# Swapping side chains on a minibinder for a head decoration protein

The target is a head decoration protein from Gracilinema caldarium, or possibly one domain of it.

Target sequence: MNAVLGTIDYGASSVISAIHPPVIKTMKAKTNNGTLAAGLVVAEDSAGDIVAYNPGGTAPLNEAVGVLVQDCDTTTDDGALVLRHGTVVLGKLKVGTSAPDADDLAALEALGIFAVAGK

Starting sequence of the 77-residue minibinder: MTEKKLKQLFQLVLYWYKRTLELAEKNEGGLSKYYEKIAEAQYEEMQELIERYKDDPKKKQIVEESEKEIEEIKHHH

Folding the sequences together gives this model.
């Protein structure tokens, strides 16, 4: 399978790079927190629910746990698909509404998540 | 999670489980063992998904088909 993954529809686009096999975990998202887009770097809040990673926030919101693989509509979906380990397409990543900076990438690398140039 | 999204997720996990086992077989020593550990994590995620959705009557067929397929992949390798 390549970035298209045949005709499989993952919503917006594939975040997973094929360079390394991914480890994906379905995790509970904070309800009524809008739509979280594929590629968003995520953290867990104090209840353990997936929210957007905020490096300028307070713990645990400033502690990345992974990258969202699929759009998650937090009002209707019962789980967020989070890549916990593997490679991701750099151009697809978001921290909040921005591209990740060097510190964000280092935080992901500490988890075994490596952003690579993708097509 | 809708039935369509769940099917896509199962197909994604099954694809990478099979691919990861192939990488383990293709390599030797520590790299082979590394890929085996990744495949174990993927298998564990599949078992968690099966457990989460096995009692949902709308998703029962997808769960049963995916459970059969991951066991066939595991047994073959």
């Amino acid at each position: 399978m390549n970035a298209v993954l045949g005709t499989i529809d993952y919503g917006a686009s594939s975040v997973i790079s094929a360079i390394h096999p991914p480890v994906i975990k379905t995790m509970k998202a904070k309800t009524n927190n809008g739509t979280l887009a594929a590629g968003l770097v995520v953290a867990e809040d104090s209840a353990g629910d997936i929210v957007a990673y905020n490096p300028g926030g307070t713990a645990p919101l400033n502690e990345a746990v992974g990258v969202l693989v699929q759009d998650c509509d937090t009002t209707t979906d019962d789980g967020a698909l989070v890549l916990r380990h593997g490679t991701v397409v750099l151009g697809k990543l978001k921290v909040g509404t921005s591209a990740p900076d060097a510190d964000d990438l280092a935080a992901l690398e500490a988890l075994g998540i490596f952003a690579v140039a993708g097509k | 999670m809708t039935e369509k999204k769940l099917k896509q997720l199962f197909q994604l996990v099954l694809y990478w489980y099979k691919r990861t086992l192939e990488l383990a077989e293709k390599n030797e020593g520590g790299l082979s063992k590394y890929y085996e550990k990744i495949a174990e994590a993927q298998y564990e995620e599949m078992q968690e998904l099966i457990e989460r959705y096995k009692d949902d009557p709308k998703k029962k067929q997808i769960v049963e088909e995916s459970e059969k397929e991951i066991e066939e992949i595991k047994h073959h390798h």

The site combines strands and loops. A target loop carrying H20, P21 and P22 leads into a strand bearing V23, I24, K25 and T26. Nearby lie the target's nonpolar L81 and its acidic D77 and D78. The binder meets this surface with two helices.

All structures and binding effects described here come from computation, not from experiment. Each variant is made from the best design so far, the incumbent, and compared with it.

## Y15V and T20I

The Y15V, T20I variant is predicted to bind far less strongly than the starting design. Binder T20 originally rests against target P21, while binder Y15, also on helix 1, has no lasting contact. The variant cannot be placed reliably on the target, so contacts cannot explain the loss.

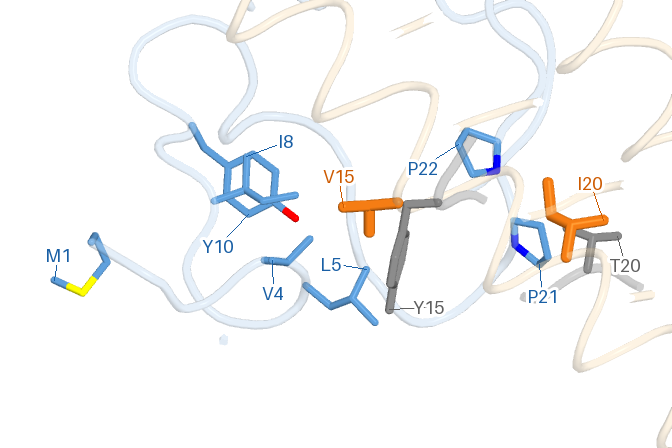
Y15V and T20I near target I8, Y10 and P21, with old side chains gray, new ones orange and target residues blue. Here and below, any dashes link polar atoms that lie close in one sampled model; the discussion ignores those that don't recur across predictions.

## Q8R and E45W

In predicted binding, the Q8R, E45W variant is severely impaired. Binder R8 only grazes target Y10. Binder W45 still lies against target I24 and K25, but lacks the glutamate's hydrogen bond to the backbone of target T26. Removing a negative charge beside a lysine may add to the cost.

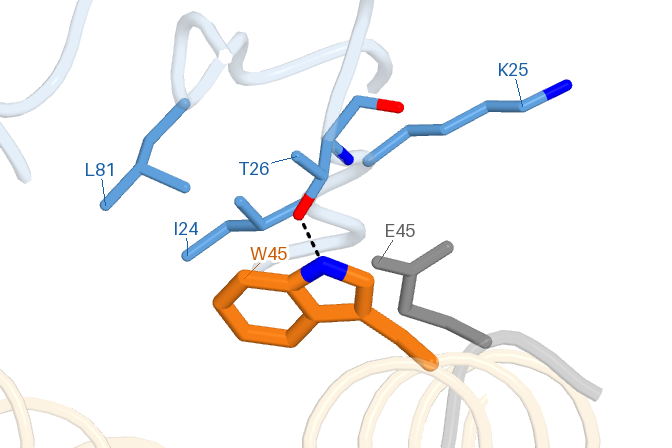
E45W beside target I24, K25 and T26.

## Q8W, W16I and R52Y

With Q8W, W16I and R52Y present, the binder's hold is expected to loosen greatly. Binder W8 gains packing against target A12, S13, Q70 and L81. However, binder I16 loses the tryptophan's contacts with target A18 and P21, and binder Y52 leaves target T26. These losses may outweigh any benefit at position 8.

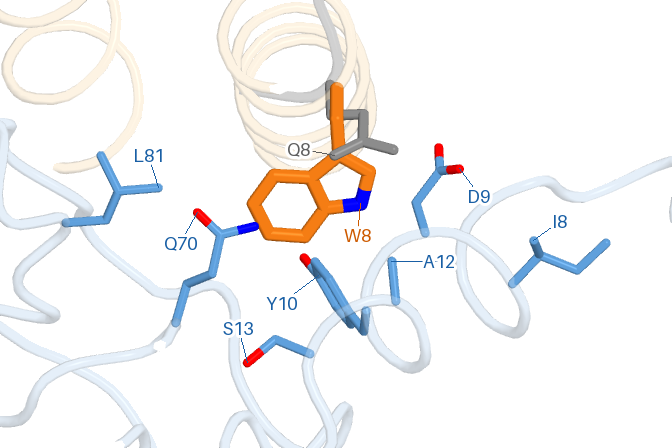
Q8W among target A12, S13, Q70 and L81.

## E45K, E48T and R52M

In silico, the E45K, E48T, R52M variant's affinity declines sharply, and no dependable pose emerges. In the incumbent, these helix 2 residues engage target I24 through T26, with binder E48 forming a salt bridge to target K25. Removing both acids and adding a lysine plausibly turns attraction into repulsion.

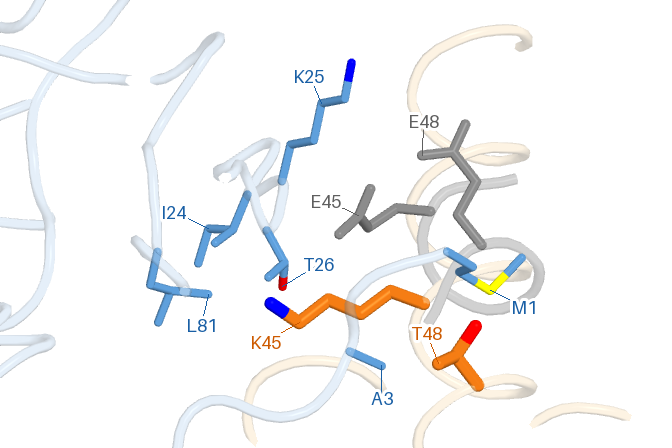
E45K and E48T near target I24, K25 and T26.

## V13N, L49A and R52K

The complex bearing V13N, L49A and R52K is predicted to be tighter, and this variant becomes the incumbent. Where binder V13 has no lasting contact, N13 hydrogen-bonds to the backbone of target I24. Binder A49 and K52 make no persistent contact, while binder M1 gains packing on target T26 and G79. An amide suits an exposed strand backbone, but the gain cannot be assigned to one swap.

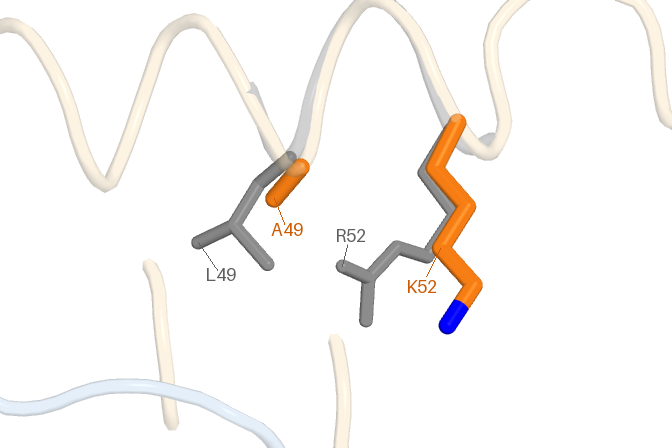
R52K and L49A, with the old binder laid onto the new pose and no target residue near enough to draw.

## R19I and Y35S

The model says R19I with Y35S greatly weakens the interface. Binder position 19 has no stable contact before or after. Binder Y35 lies against target P21, which the short serine fails to reach. Aromatic rings pack well on proline, so this loss is the likelier cause.

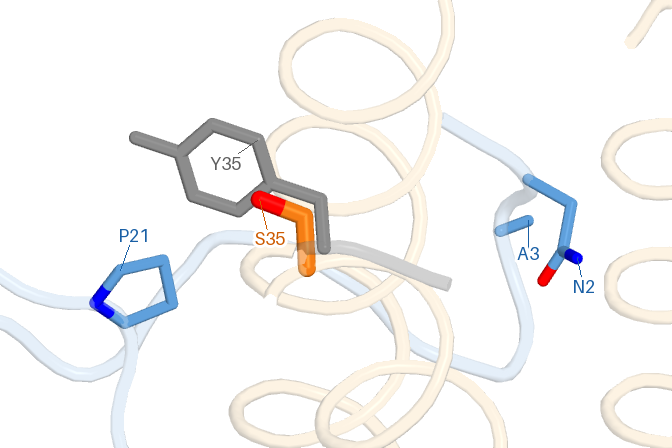
Y35S near target P21.

## L12D and R19K

The L12D, R19K variant is predicted to bind less strongly. Binder L12 nestles against target Y10, I16 and I24, whereas the aspartate merely brushes the tyrosine. Binder position 19 again has no regular partner. A short, charged side chain seems poorly suited to this largely hydrophobic patch.

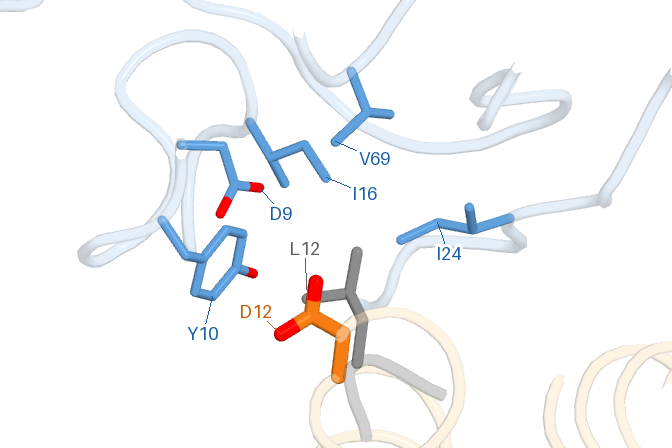
L12D beside target Y10, I16 and I24.

## Y15S, W16V and T20K

In computed binding, the Y15S, W16V, T20K variant is heavily impaired. In the incumbent, binder Y15 touches target I8, and binder W16 and T20 together cover target A18, P21 and P22. Shrinking both aromatics may strip away that packing, although the variant's position is too uncertain to show this.

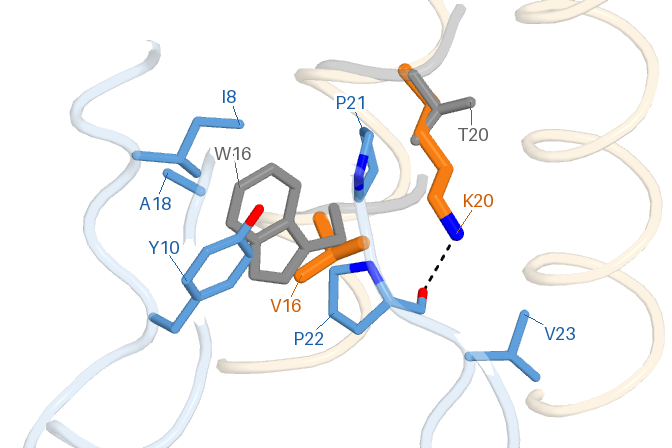
W16V and T20K near target A18, P21 and P22.

## W16L and T20N

Once W16L and T20N are present, the binder's hold is predicted to loosen greatly. Binder Y15 is retained this time, yet there is still no trustworthy pose. Both swaps alter partners of target P21, which suggests that the fit around this proline matters.

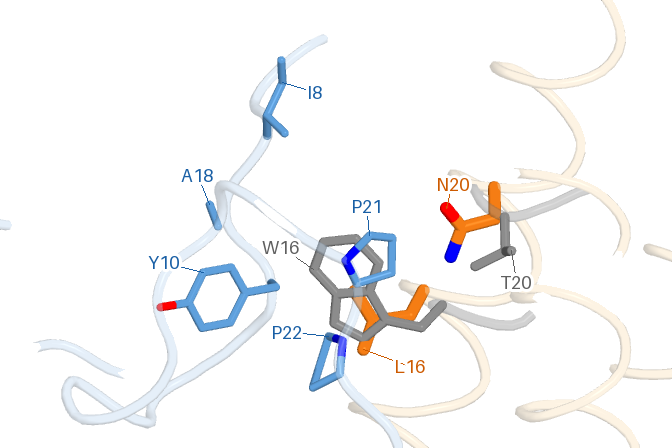
W16L and T20N near target A18, P21 and P22.

## T2Y, K5F and W16V

In silico, the T2Y, K5F, W16V variant's affinity declines. Binder Y2 loses the threonine's hydrogen bonds to target D77. Binder F5 packs against target T26, G79 and L81 but cannot make the lysine's bond to the backbone of target D71. Of the tryptophan's partners, binder V16 keeps only target P22. The pose also shifts, further obscuring the cause.

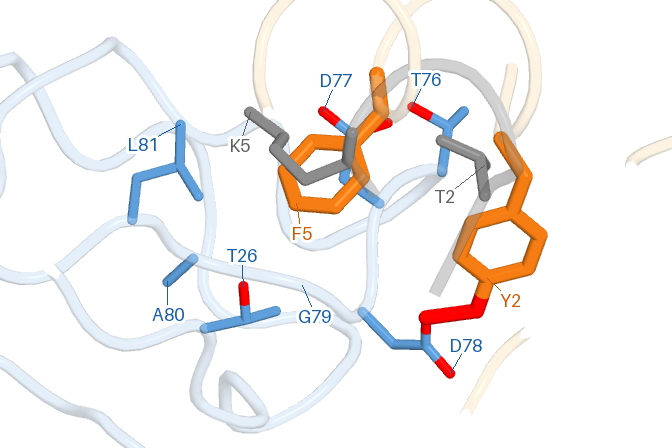
K5F and T2Y near target T26, D77, G79 and L81.

## Y15V and Y35N

The complex bearing Y15V and Y35N is expected to be much looser. Binder V15 retains contact with target I8 and adds target Y10, but binder N35 scarcely reaches target P21. As with Y35S, losing a ring against the proline is a reasonable explanation.

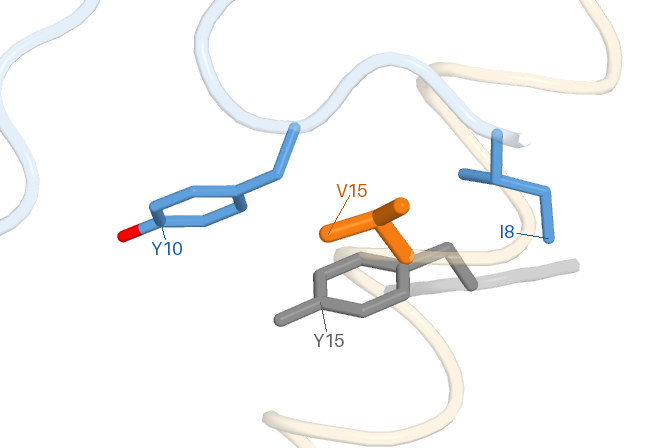
Y15V beside target I8 and Y10.

## L9E and A41S

According to the model, L9E with A41S weakens the interface severely. Binder E9 keeps the leucine's contacts with target T26 and L81, even adding a hydrogen bond to the threonine, and binder S41 still meets target V23. Partly burying a charge may be costly. Binder E45 also loses its salt bridge to target K25.

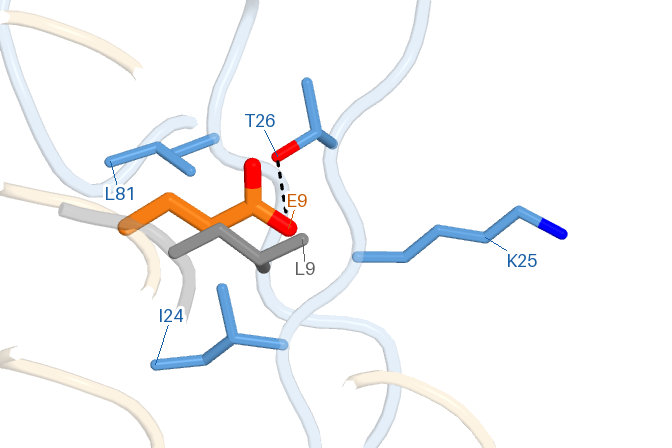
L9E beside target I24, T26 and L81.

## W16M and T20K

The W16M, T20K variant is expected to bind far less strongly. The original binder residues both contact target P21, and without them no reliable arrangement is found. Flexible methionine may be a poor substitute for a broad ring, but the lysine could equally be responsible.

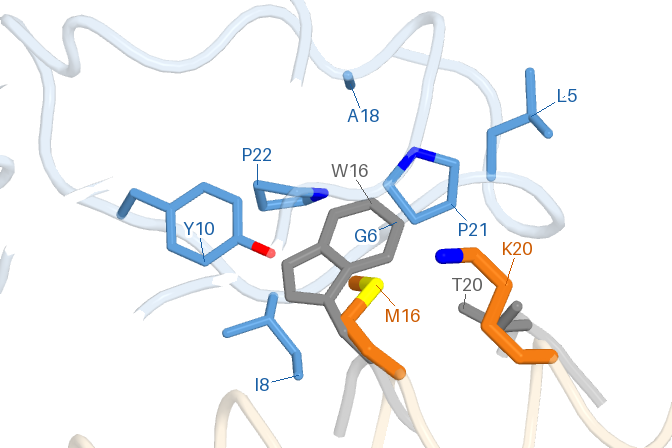
W16M and T20K near target A18, P21 and P22.

## K5Q and Q47K

In predicted binding, the K5Q, Q47K variant is greatly impaired. Binder K5 bonds to the backbone of target D71 and lies along target D77, G79 and L81, whereas the glutamine keeps only target D77. Binder position 47 stays out of the interface. Binder T2 and N13 also lose hydrogen bonds, so the cost may be spread out.

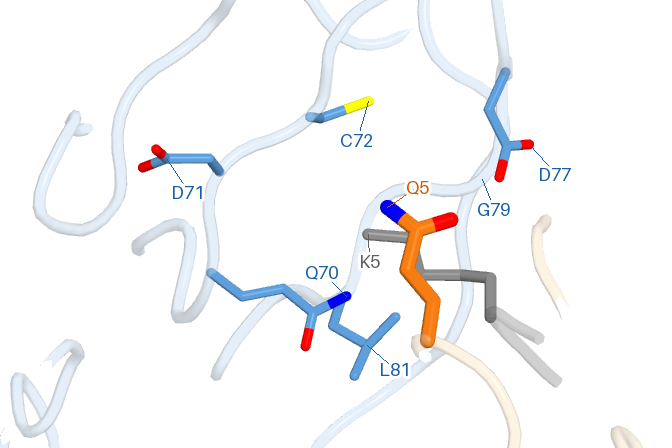
K5Q near target D71, D77, G79 and L81.

## K5Q and Y34H

With K5Q and Y34H present, the binder's hold is expected to loosen. Binder Q5 bonds to the target backbone at G79 instead of D71. Binder H34 keeps target H20 but loses the tyrosine's hydrogen bond to target H85, perhaps through shorter reach. Binder N13 again loses its backbone partner.

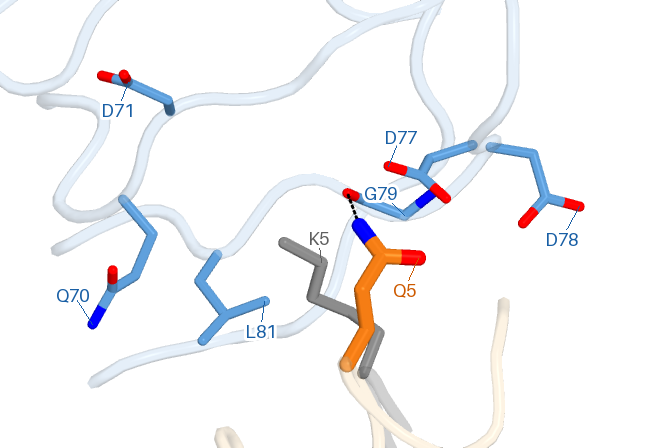
K5Q beside target D71, D77 and G79.

## Q8F and Y15W

In silico, the Q8F, Y15W variant's affinity improves, making it the incumbent, with V13N, L49A and R52K retained. Binder Q8 only skims target Q70 and L81, whereas the phenylalanine packs against both and against target I8. Binder W15 contacts target L5 in place of I8. Added nonpolar packing plausibly outweighs the hydrogen bonds lost by binder T2 and K5, though neither swap is tested alone.

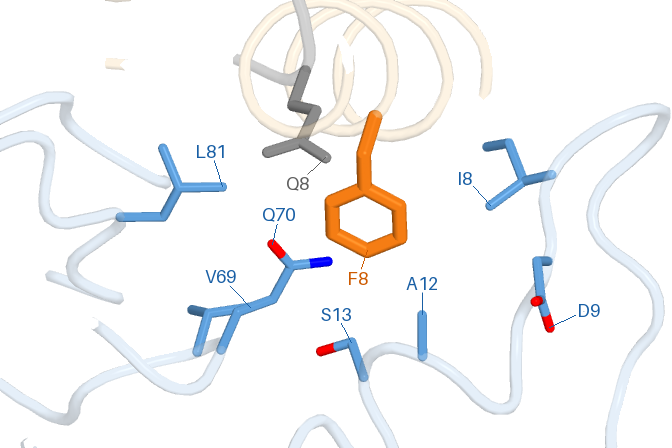
Q8F among target I8, Q70 and L81.

## K5Q and N13S

The complex bearing K5Q and N13S is predicted to be tighter, and both swaps join the incumbent. Binder Q5 keeps the bond to the backbone of target G79 but gives up the salt bridge to target D77 and packing on target L81. Binder S13, like the asparagine before it, hardly touches target I24. These contacts do not explain the gain. K5Q fares poorly in its earlier pairings, so its effect may depend on the surrounding sequence.

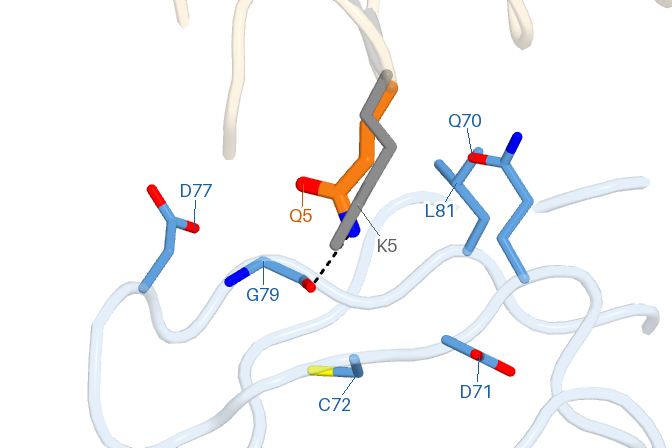
K5Q near target D77, G79 and L81.

## M1E, Q11I and L12M

The model says M1E, Q11I and L12M together weaken the interface. Binder E1 adds a bond to the backbone of target A80, binder I11 gains packing on the target's N-terminal stretch, and binder M12 trades target I24 for Y10 and I16. Meanwhile binder F8, T20 and I38 lose target L81, P21 and H20, respectively. The new contacts apparently fail to compensate.

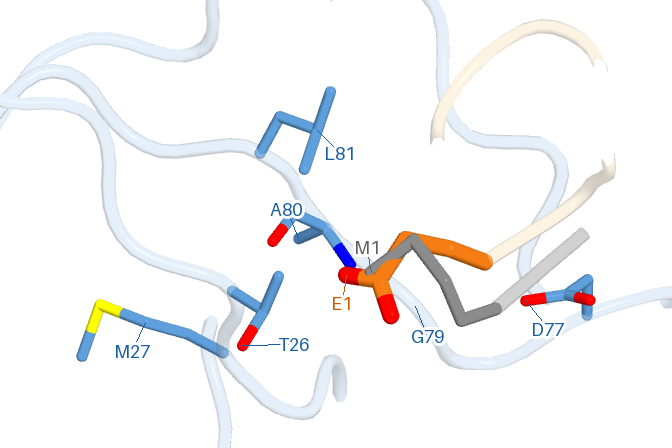
M1E near target T26, D77, A80 and L81.

## The resulting design

The best design overall carries K5Q, Q8F, V13S, Y15W, L49A and R52K. It is predicted to bind far better than the starting design, and its interface is modelled with confidence.

Final sequence: MTEKQLKFLFQLSLWWYKRTLELAEKNEGGLSKYYEKIAEAQYEEMQEAIEKYKDDPKKKQIVEESEKEIEEIKHHH

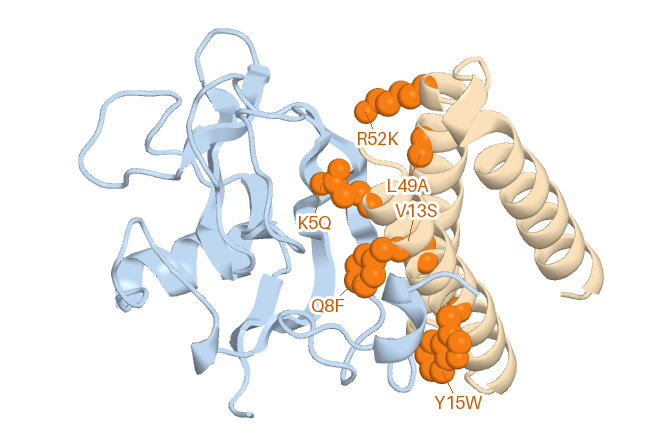
The whole final complex, with the target pale blue, the binder pale orange and side chains that differ from the start as orange spheres.

## What this target wants from a binder

Because swaps always come in groups, preferences at single positions are inferences. The predictions most consistently favor keeping binder W16, T20 and Y35 around target P21: two aromatic rings and a small threonine. Every variant altering one of them fares worse.

They also favor hydrophobic side chains along helix 1. Binder F8, L9 and L12 cover a patch that includes target I8, I24, V69 and L81, and binder W15 meets target Y10 in the final complex.

The favored polar contacts pair binder E45 and E48 with target K25, and binder Y34 with target H20 and H85. Binder Q5, Q42 and K52 bond to the target backbone at G79, P22 and T26, respectively, although the preference at position 5 appears to depend on context.

The predictions disfavor acids at binder positions 9 and 12, smaller replacements for the aromatics around target P21, and removal of the negative charges facing target K25. Extra contacts elsewhere seem not to make up for such losses.